Biochemist: What surface of the target does the binder cover?

Structural biologist: A patchwork of loops, helices and strands, with several lysines, on a Tox-REase-7 domain-containing protein from Corynebacterium auriscanis. All structures and outcomes here are computed rather than measured, with binding judged from predicted complexes.

Biochemist: The target sequence is: MASGQGYVDHAAHWVDVLGLASHVKNKQLQRQIDALTPQQKGALGESIAKDTFAGQFDEANPRSSYAAISGKTRITDITLNNQSIVETKFVKKQGLTSQLKDGIAQAKAEKAAYHLVTAPETKLSGPLQTAIAEGQVVHHTMSESAIARTITTL

The starting 91-residue minibinder is: QDDYYDFEVEGGKIIVEIQYDDGTTKELELVMNRPNGDNPIKRASAFQEDGKYVIELEYKDGSVEEEELPSNIKTEEDVIKAGQEVIEEFQ

Structure prediction before any mutation:
């Protein structure tokens, strides 16, 4: 959805860049990210995750569904050939949500890994940091160069 | 304060989980004001940055969008109410 507020205020943009949550450190790249549509942001994250795990999943059918212990049917972003789950979160902050808890439990039941791919500056909640430290989640960050390159193909 | 609010949209209800810096959590369930509406939002996350609350929206189609919440939020109840209001704007 295109914004109806298309005016540019250099002072406001400067304040937004200074000290606010971000996907990346590079401020010019962050401005490019901020100009993307919601659909483009989703596609960017998905593309980078697929590149990261290239050769390890069925490119034609990357997603799978599972009946989660929470009682919900969940759909993975990518299910690897070894049954590991990959979840991509192109966000400024990520917590240990019900979706992630379900995915962690599912990967454990399959004796496989749970991979979380985020932007390089994504902040992680305390519970999520703990899950990563305890080995429940394998955390990957996208490189800024990968983000910059992927934006050109959106 | 690095509190993290997760809003999961589920059939006329919103499941809210608050994650605190000390690793504890609090969970509650909201009944939507318009429970019969179709909502394109799958989930949302609210958190504080530089004294302001932001909400990140994840749509069912995989799209992601960000909005600022009102600047005068003071309490957990304020964040929860604001998050529900933003989500319900899409119905």
């Amino acid at each position: 959805m295109a914004s109806g507020q298309g005016y540019v205020d250099h002072a406001a943009h400067w304040v937004d860049v200074l000290g606010l949550a971000s996907h990346v450190k590079n401020k010019q790249l962050q401005r490019q990210i901020d100009a993307l549509t919601p659909q483009q942001k989703g596609a960017l994250g998905e593309s980078i995750a697929k590149d990261t795990f290239a050769g390890q999943f069925d490119e034609a059918n990357p997603r799978s569904s599972y009946a989660a212990i929470s009682g919900k049917t969940r759909i993975t972003d990518i299910t690897l050939n070894n049954q590991s789950i990959v979840e991509t979160k192109f966000v400024k902050k990520q917590g240990l949500t019900s979706q992630l808890k379900d995915g962690i439990a599912q990967a454990k039941a399959e004796k496989a890994a749970y991979h979380l791919v985020t932007a390089p500056e994504t902040k992680l909640s305390g519970p999520l940091q703990t899950a990563i430290a305890e080995g429940q989640v394998v955390h990957h960050t996208m490189s800024e160069s990968a983000i910059a390159r992927t934006i050109t193909t959106l | 304060q690095d509190d993290y609010y997760d809003f999961e949209v589920e059939g006329g209800k919103i499941i809210v989980e608050i994650q605190y810096d000390d690793g504890t959590t609090k969970e509650l369930e909201l009944v939507m004001n318009r429970p019969n509406g179709d909502n394109p939002i799958k989930r949302a996350s609210a958190f504080q940055e530089d004294g302001k609350y932001v909400i990140e929206l994840e749509y069912k189609d995989g799209s992601v969008e960000e909005e600022e919440l009102p600047s005068n939020i003071k309490t957990e109840e304020d964040v929860i109410k604001a998050g529900q209001e933003v989500i319900e704007e899409f119905q």

Each variant is compared with the incumbent, the best design so far. What does swapping binder tyrosine 4 to threonine do?

Structural biologist: It is predicted to be severely damaging. From strand 1, Tyr4 lies along the target loop at Lys93, Gln94, Gly95 and Thr97, hydrogen-bonding to the Gly95 backbone. Threonine probably lacks the reach and surface for that, though the variant has no reliable docking to inspect.

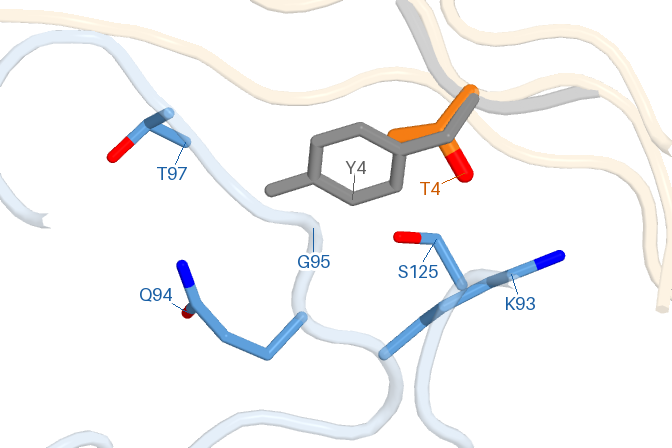
Binder tyrosine 4 to threonine, overlaid on the earlier pose near target Lys93, Gln94 and Gly95, with old side chains gray, new ones orange and target residues blue. In every panel, a dashed line is a polar contact in that particular model; the discussion ignores those that don't recur across predictions.

Biochemist: And aspartate 6 to proline, with glutamate 65 to aspartate?

Structural biologist: The prediction is heavily damaging. Binder Asp6 rests on target Thr97, and binder Glu65, in strand 6, on target Pro38. The variant cannot be placed confidently. Proline lacks a backbone amide hydrogen and may disrupt strand 1, but either swap could be responsible.

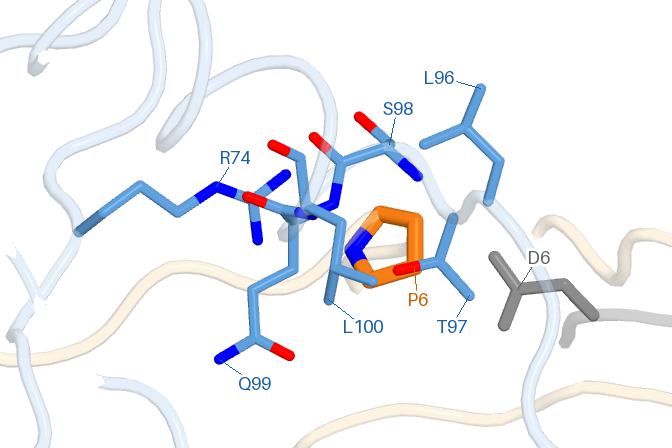
Aspartate 6 to proline, overlaid on the earlier pose near target Thr97 and Ser98.

Biochemist: What about glutamate 8 to glutamine and valine 64 to phenylalanine?

Structural biologist: Together they are predicted to be damaging. Binder Glu8 forms salt bridges with target Lys72 and Arg74, whereas neutral glutamine offers hydrogen bonds to Lys72 and Ser98. Binder Phe64 only grazes the target, losing valine's backbone hydrogen bond to Pro38. Both losses are plausible causes.

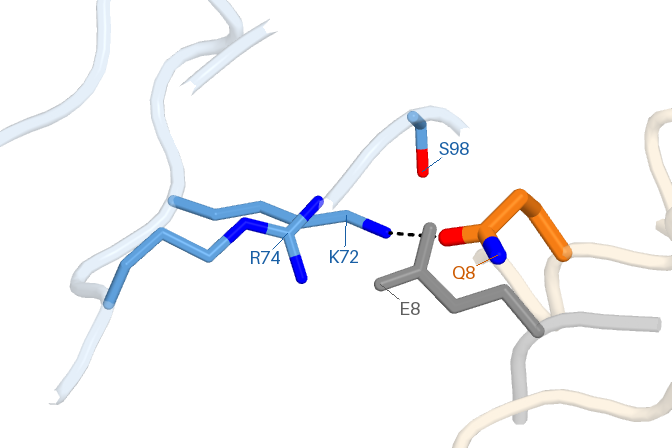
Glutamate 8 to glutamine beside target Lys72, Arg74 and Ser98.

Biochemist: Glycine 62 to lysine, with valine 64 to isoleucine?

Structural biologist: This pair is predicted to be advantageous and becomes the incumbent. Both sit in binder strand 6. Glycine hardly meets the target, but lysine reaches its Asp77 and Glu87 to form salt bridges, despite the like charge of target Lys89 nearby. Isoleucine keeps the backbone bond to target Pro38 and adds nonpolar contact with target Phe90. The credit cannot be divided.

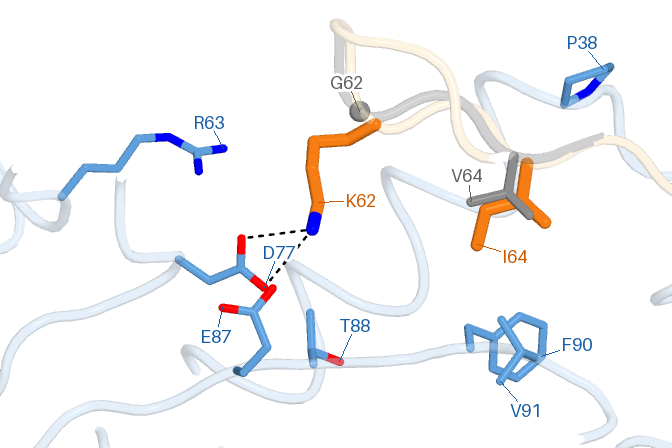
Glycine 62 to lysine and valine 64 to isoleucine, with target Pro38, Asp77, Glu87 and Phe90.

Biochemist: How about isoleucine 64 to tryptophan and glutamate 65 to threonine?

Structural biologist: Severely damaging, by prediction. These binder neighbors both engage target Pro38, and no trustworthy arrangement emerges once they change. A bulky indole might unsettle the strand edge, but the threonine could matter too.

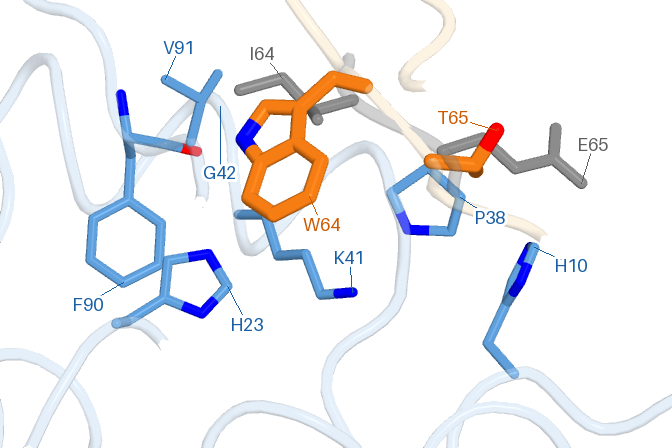
Isoleucine 64 to tryptophan and glutamate 65 to threonine, overlaid on the earlier pose near target Pro38 and Phe90.

Biochemist: Take glutamate 49 to glycine, plus phenylalanine 90 to asparagine.

Structural biologist: That is predicted to be highly damaging. Binder Glu49, in strand 4, leans on target Leu20, while glycine merely brushes Ala21. Binder Ile64 also loses touch with target Phe90. The binder's own Phe90 sits in its helix without steady target contact, so any harm from that swap would presumably act through the fold.

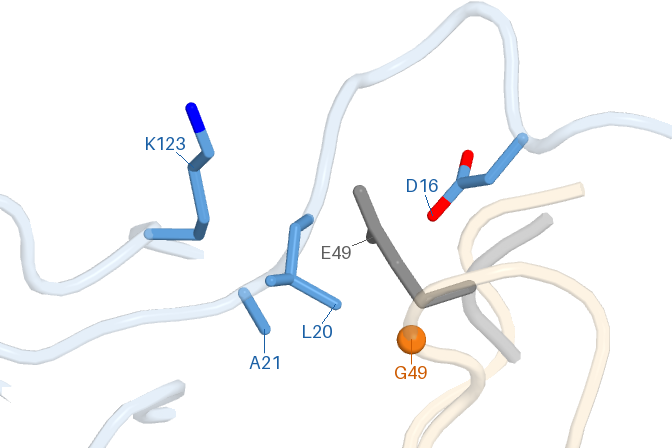
Glutamate 49 to glycine near target Leu20 and Ala21.

Biochemist: Isoleucine 64 to lysine, together with glutamate 68 to aspartate?

Structural biologist: The predicted effect is strongly damaging. Binder Lys64 retains the backbone bond to target Pro38 but gives up target Phe90, and the binder shifts. A charged tip may suit this spot poorly, although binder position 68, which has no lasting target contact either way, cannot be excluded.

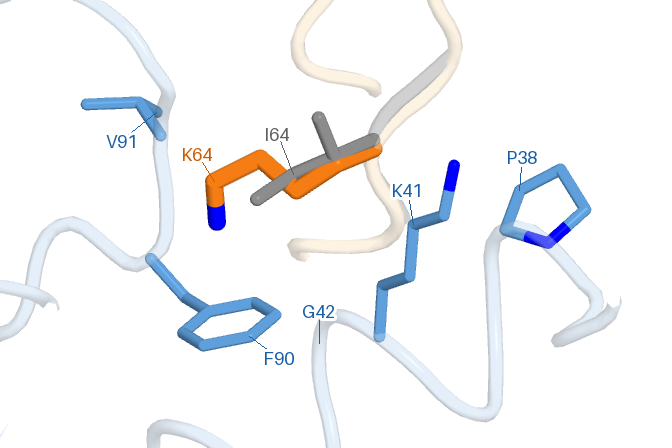
Isoleucine 64 to lysine near target Pro38, Lys41 and Phe90.

Biochemist: What happens with tyrosine 4 to methionine and glutamate 8 to tyrosine?

Structural biologist: They are predicted to be severely damaging, and the docking becomes uncertain. Methionine has no hydroxyl for the target's Gly95 backbone, and tyrosine has no negative charge for its Lys72 and Arg74. Either loss could loosen binder strand 1.

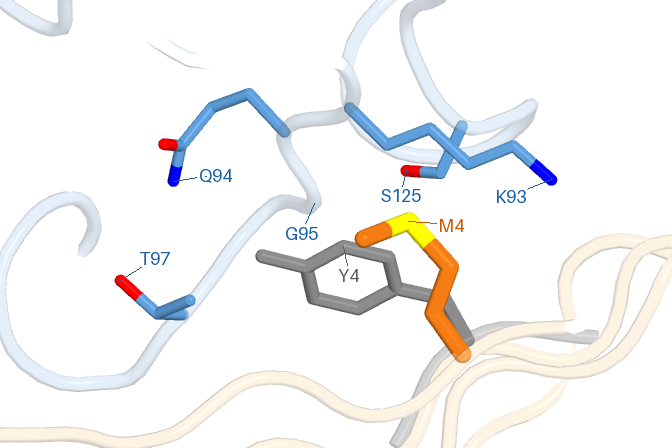
Tyrosine 4 to methionine near target Lys93, Gln94 and Gly95.

Biochemist: And glutamine 19 to glutamate?

Structural biologist: Predicted to be advantageous, it gives a new incumbent. In binder strand 2, glutamate preserves glutamine's hydrogen bonds to target Ser125 and the Leu96 backbone, and its contact with Pro127. Elsewhere, binder Arg43 gains a hydrogen bond to target Gln99. A carboxylate may accept hydrogen bonds more strongly, but such similar local contacts leave the gain largely unexplained.

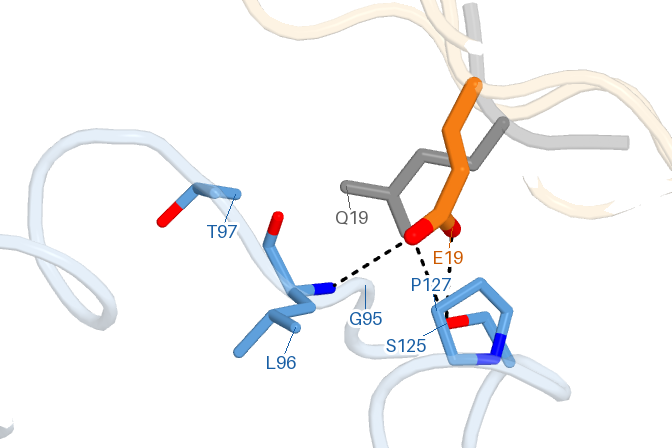
Glutamine 19 to glutamate among target Leu96, Ser125 and Pro127.

Biochemist: What does isoleucine 64 to tryptophan do alone?

Structural biologist: It is predicted to be damaging. The backbone bond to target Pro38 survives, but the ring trades target Phe90 for Lys41, Lys89 and Val91. With the swap isolated, I infer that compact packing against Phe90 serves better than sheer bulk.

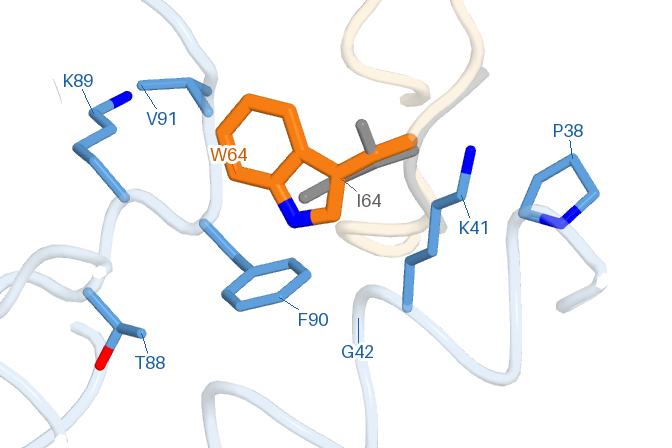
Isoleucine 64 to tryptophan with target Lys41, Lys89, Phe90 and Val91.

Biochemist: Glutamate 19 to leucine?

Structural biologist: That swap is predicted to be tolerated, about level with the incumbent, which stays. Leucine gives up the hydrogen bonds to target Leu96 and Ser125 and settles against Gly95 and Thr97. Binder Glu17 also loses its salt bridge to target Lys101. Nonpolar packing apparently compensates.

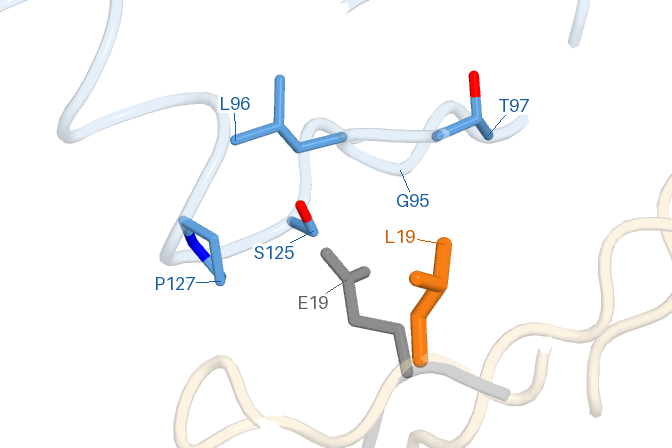
Glutamate 19 to leucine near target Gly95, Leu96, Thr97 and Ser125.

Biochemist: How do glutamate 49 to aspartate and glutamate 76 to glutamine fare?

Structural biologist: They are predicted to be advantageous, and both carry forward. Where binder Glu49 rests against target Ala21, the shorter aspartate touches both Leu20 and Ala21 and hydrogen-bonds to the Ala21 backbone. That suggests a closer fit. Position 76, in the binder's helix, has no steady target contact, yet could contribute indirectly.

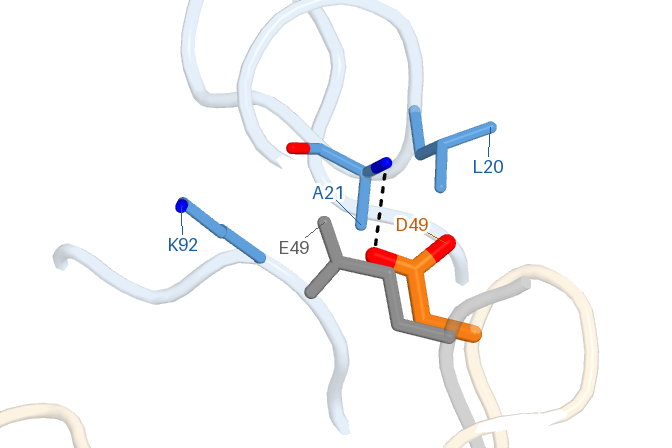
Glutamate 49 to aspartate beside target Leu20 and Ala21.

Biochemist: Lysine 62 to arginine?

Structural biologist: The prediction is neutral, so lysine remains. Arginine keeps the salt bridge to target Asp77 but loses the one to Glu87, along with contact with Glu46. Binder Ile64 meanwhile picks up target Lys41. Positive charge may matter more here than its exact shape.

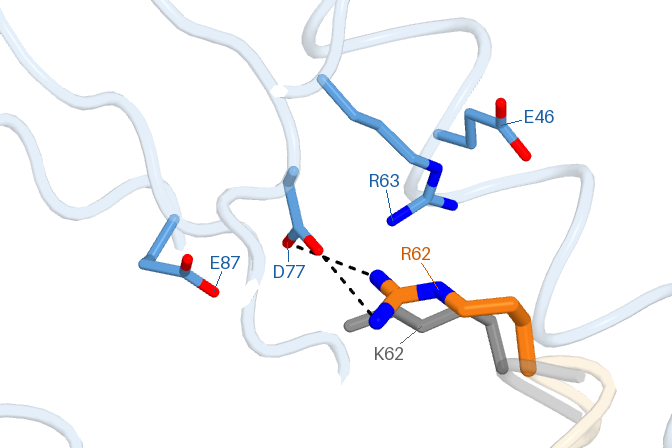
Lysine 62 to arginine with target Glu46, Arg63, Asp77 and Glu87.

Biochemist: What about glutamate 19 to asparagine?

Structural biologist: This one is predicted to be severely damaging. Asparagine only skims target Ser125 and Pro127, and glutamate's hydrogen bonds disappear. The binder moves, breaking salt bridges from its Glu8 to target Arg74 and its Glu17 to target Lys101. Asparagine seems too short to bond like glutamate or glutamine, and too polar to pack like leucine.

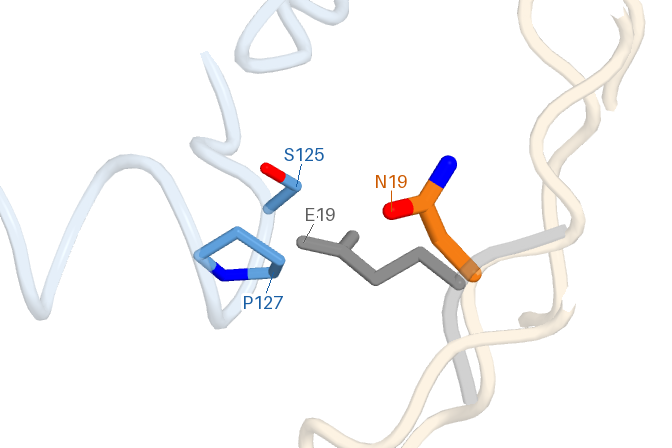
Glutamate 19 to asparagine near target Ser125 and Pro127, with the old binder overlaid on the new pose.

Biochemist: Consider glutamate 10 to asparagine with arginine 43 to tryptophan.

Structural biologist: Heavily damaging is the prediction, with no dependable binding arrangement. Binder Glu10, in strand 1, is only lightly in touch with target Lys72. Binder Arg43, in strand 4, hydrogen-bonds to target Gln99 despite nearby Arg74 and Lys89. Tryptophan would remove that repulsion but might not fit this polar site. Neither swap is isolated.

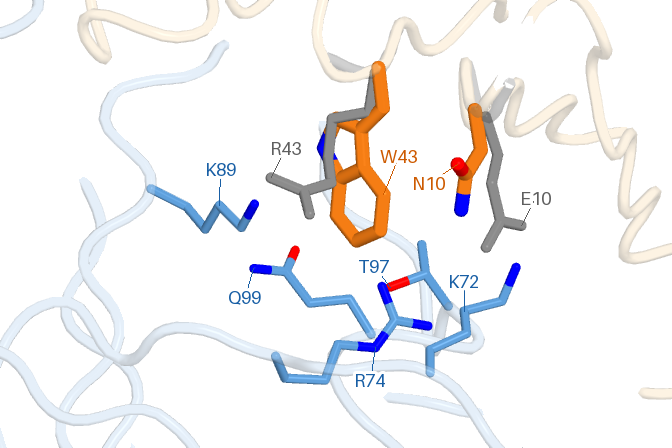
Arginine 43 to tryptophan and glutamate 10 to asparagine, overlaid on the earlier pose near target Lys72, Arg74 and Gln99.

Biochemist: Phenylalanine 47 to glutamate?

Structural biologist: It is predicted to be highly damaging. From binder strand 4, Phe47 lies against target Lys93. Glutamate keeps that contact and even adds a salt bridge, so the contacts do not explain the drop. Perhaps the ring better covers lysine's hydrocarbon stem, or supports the binder's sheet.

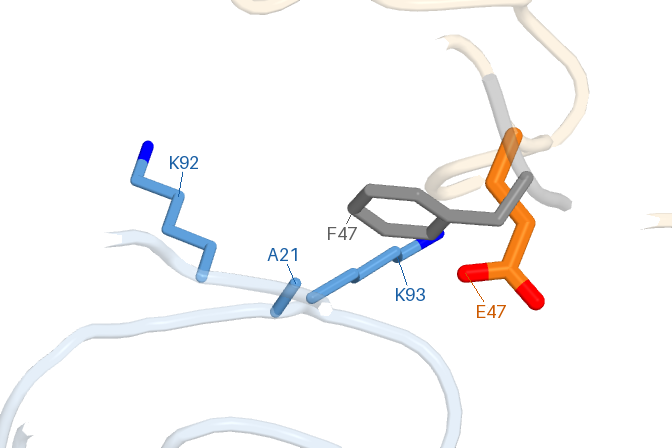
Phenylalanine 47 to glutamate beside target Lys92 and Lys93.

Biochemist: And aspartate 6 to leucine, with tyrosine 20 to leucine?

Structural biologist: The combination is predicted to be strongly damaging. Binder Leu6 still meets target Thr97, while binder position 20, in strand 2, loses its faint contact with target Pro127. Binder Tyr4 drops its hydrogen bond to target Gly95, and binder Glu17 its salt bridge to target Lys101. The harm may therefore be indirect, from either swap.

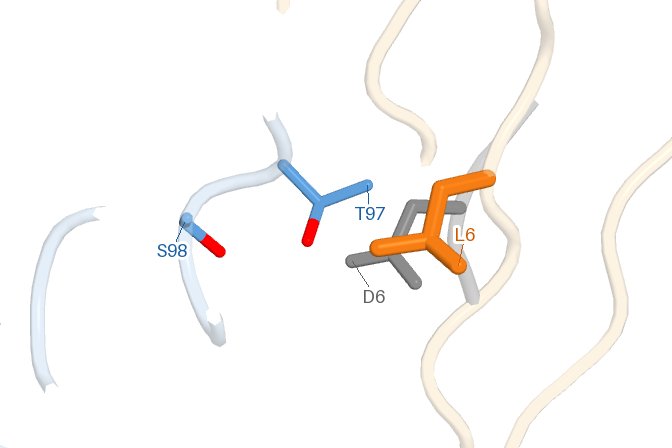
Aspartate 6 to leucine near target Thr97 and Ser98.

Biochemist: Glutamate 17 to alanine, plus glycine 23 to glutamate?

Structural biologist: These are predicted to be damaging. Alanine forfeits the bonds from binder strand 2 to target Lys101 and the Ser98 backbone. In strand 3, binder Glu23 settles on target Gly126 and Pro127, where glycine scarcely reaches. That added contact may fail to repay the loss, or may itself be unfavorable.

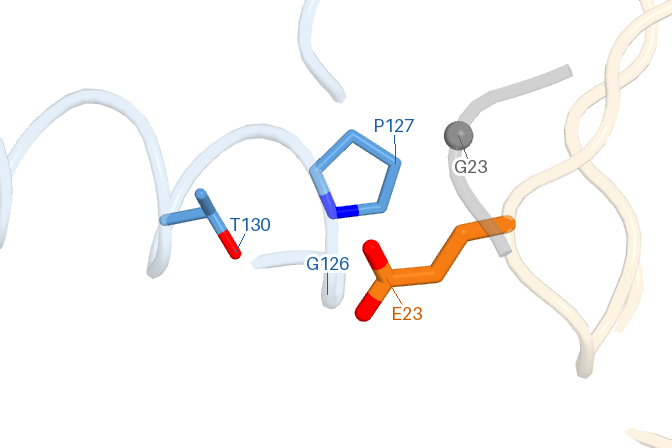
Glycine 23 to glutamate near target Gly126 and Pro127.

Biochemist: Which design comes out best overall?

Structural biologist: The incumbent carrying Glu19, Asp49, Lys62, Ile64 and Gln76. It is predicted to bind far better than the start, with a confidently modelled interface.

Its sequence is: QDDYYDFEVEGGKIIVEIEYDDGTTKELELVMNRPNGDNPIKRASAFQDDGKYVIELEYKDKSIEEEELPSNIKTQEDVIKAGQEVIEEFQ

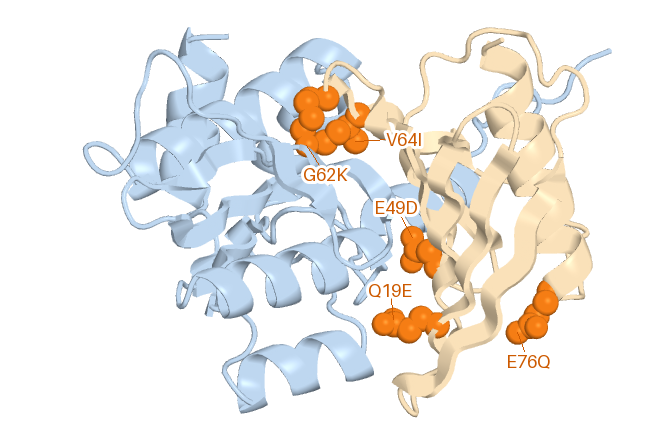
The final complex, with the target pale blue, the binder pale orange and side chains that differ from the start as orange spheres.

Biochemist: So what does this target want from a binder?

Structural biologist: Along the target stretch from Lys92 to Leu96, the predictions favor aromatic binder residues, Tyr4 and Phe47. They favor glutamate at binder position 19, bonding to target Leu96 and Ser125, with leucine a workable alternative. Binder position 64 does best with compact, nonpolar isoleucine against target Phe90 and a backbone bond to Pro38.

Evidence from paired swaps, which is less certain, favors matching local charge: binder Glu8 opposite target Lys72 and Arg74, binder Glu17 opposite target Lys101, and binder Lys62 opposite target Asp77 and Glu87, where arginine does about as well. It also supports a short aspartate at binder position 49, bonding to target Ala21. Binder Glu56, Glu58 and Glu66 engage the target's Lys89 to Lys93 segment but are never varied.

The predictions disfavor threonine at binder position 4, asparagine at 19, tryptophan at 64 and glutamate at 47, where a new salt bridge does not make up for the lost ring.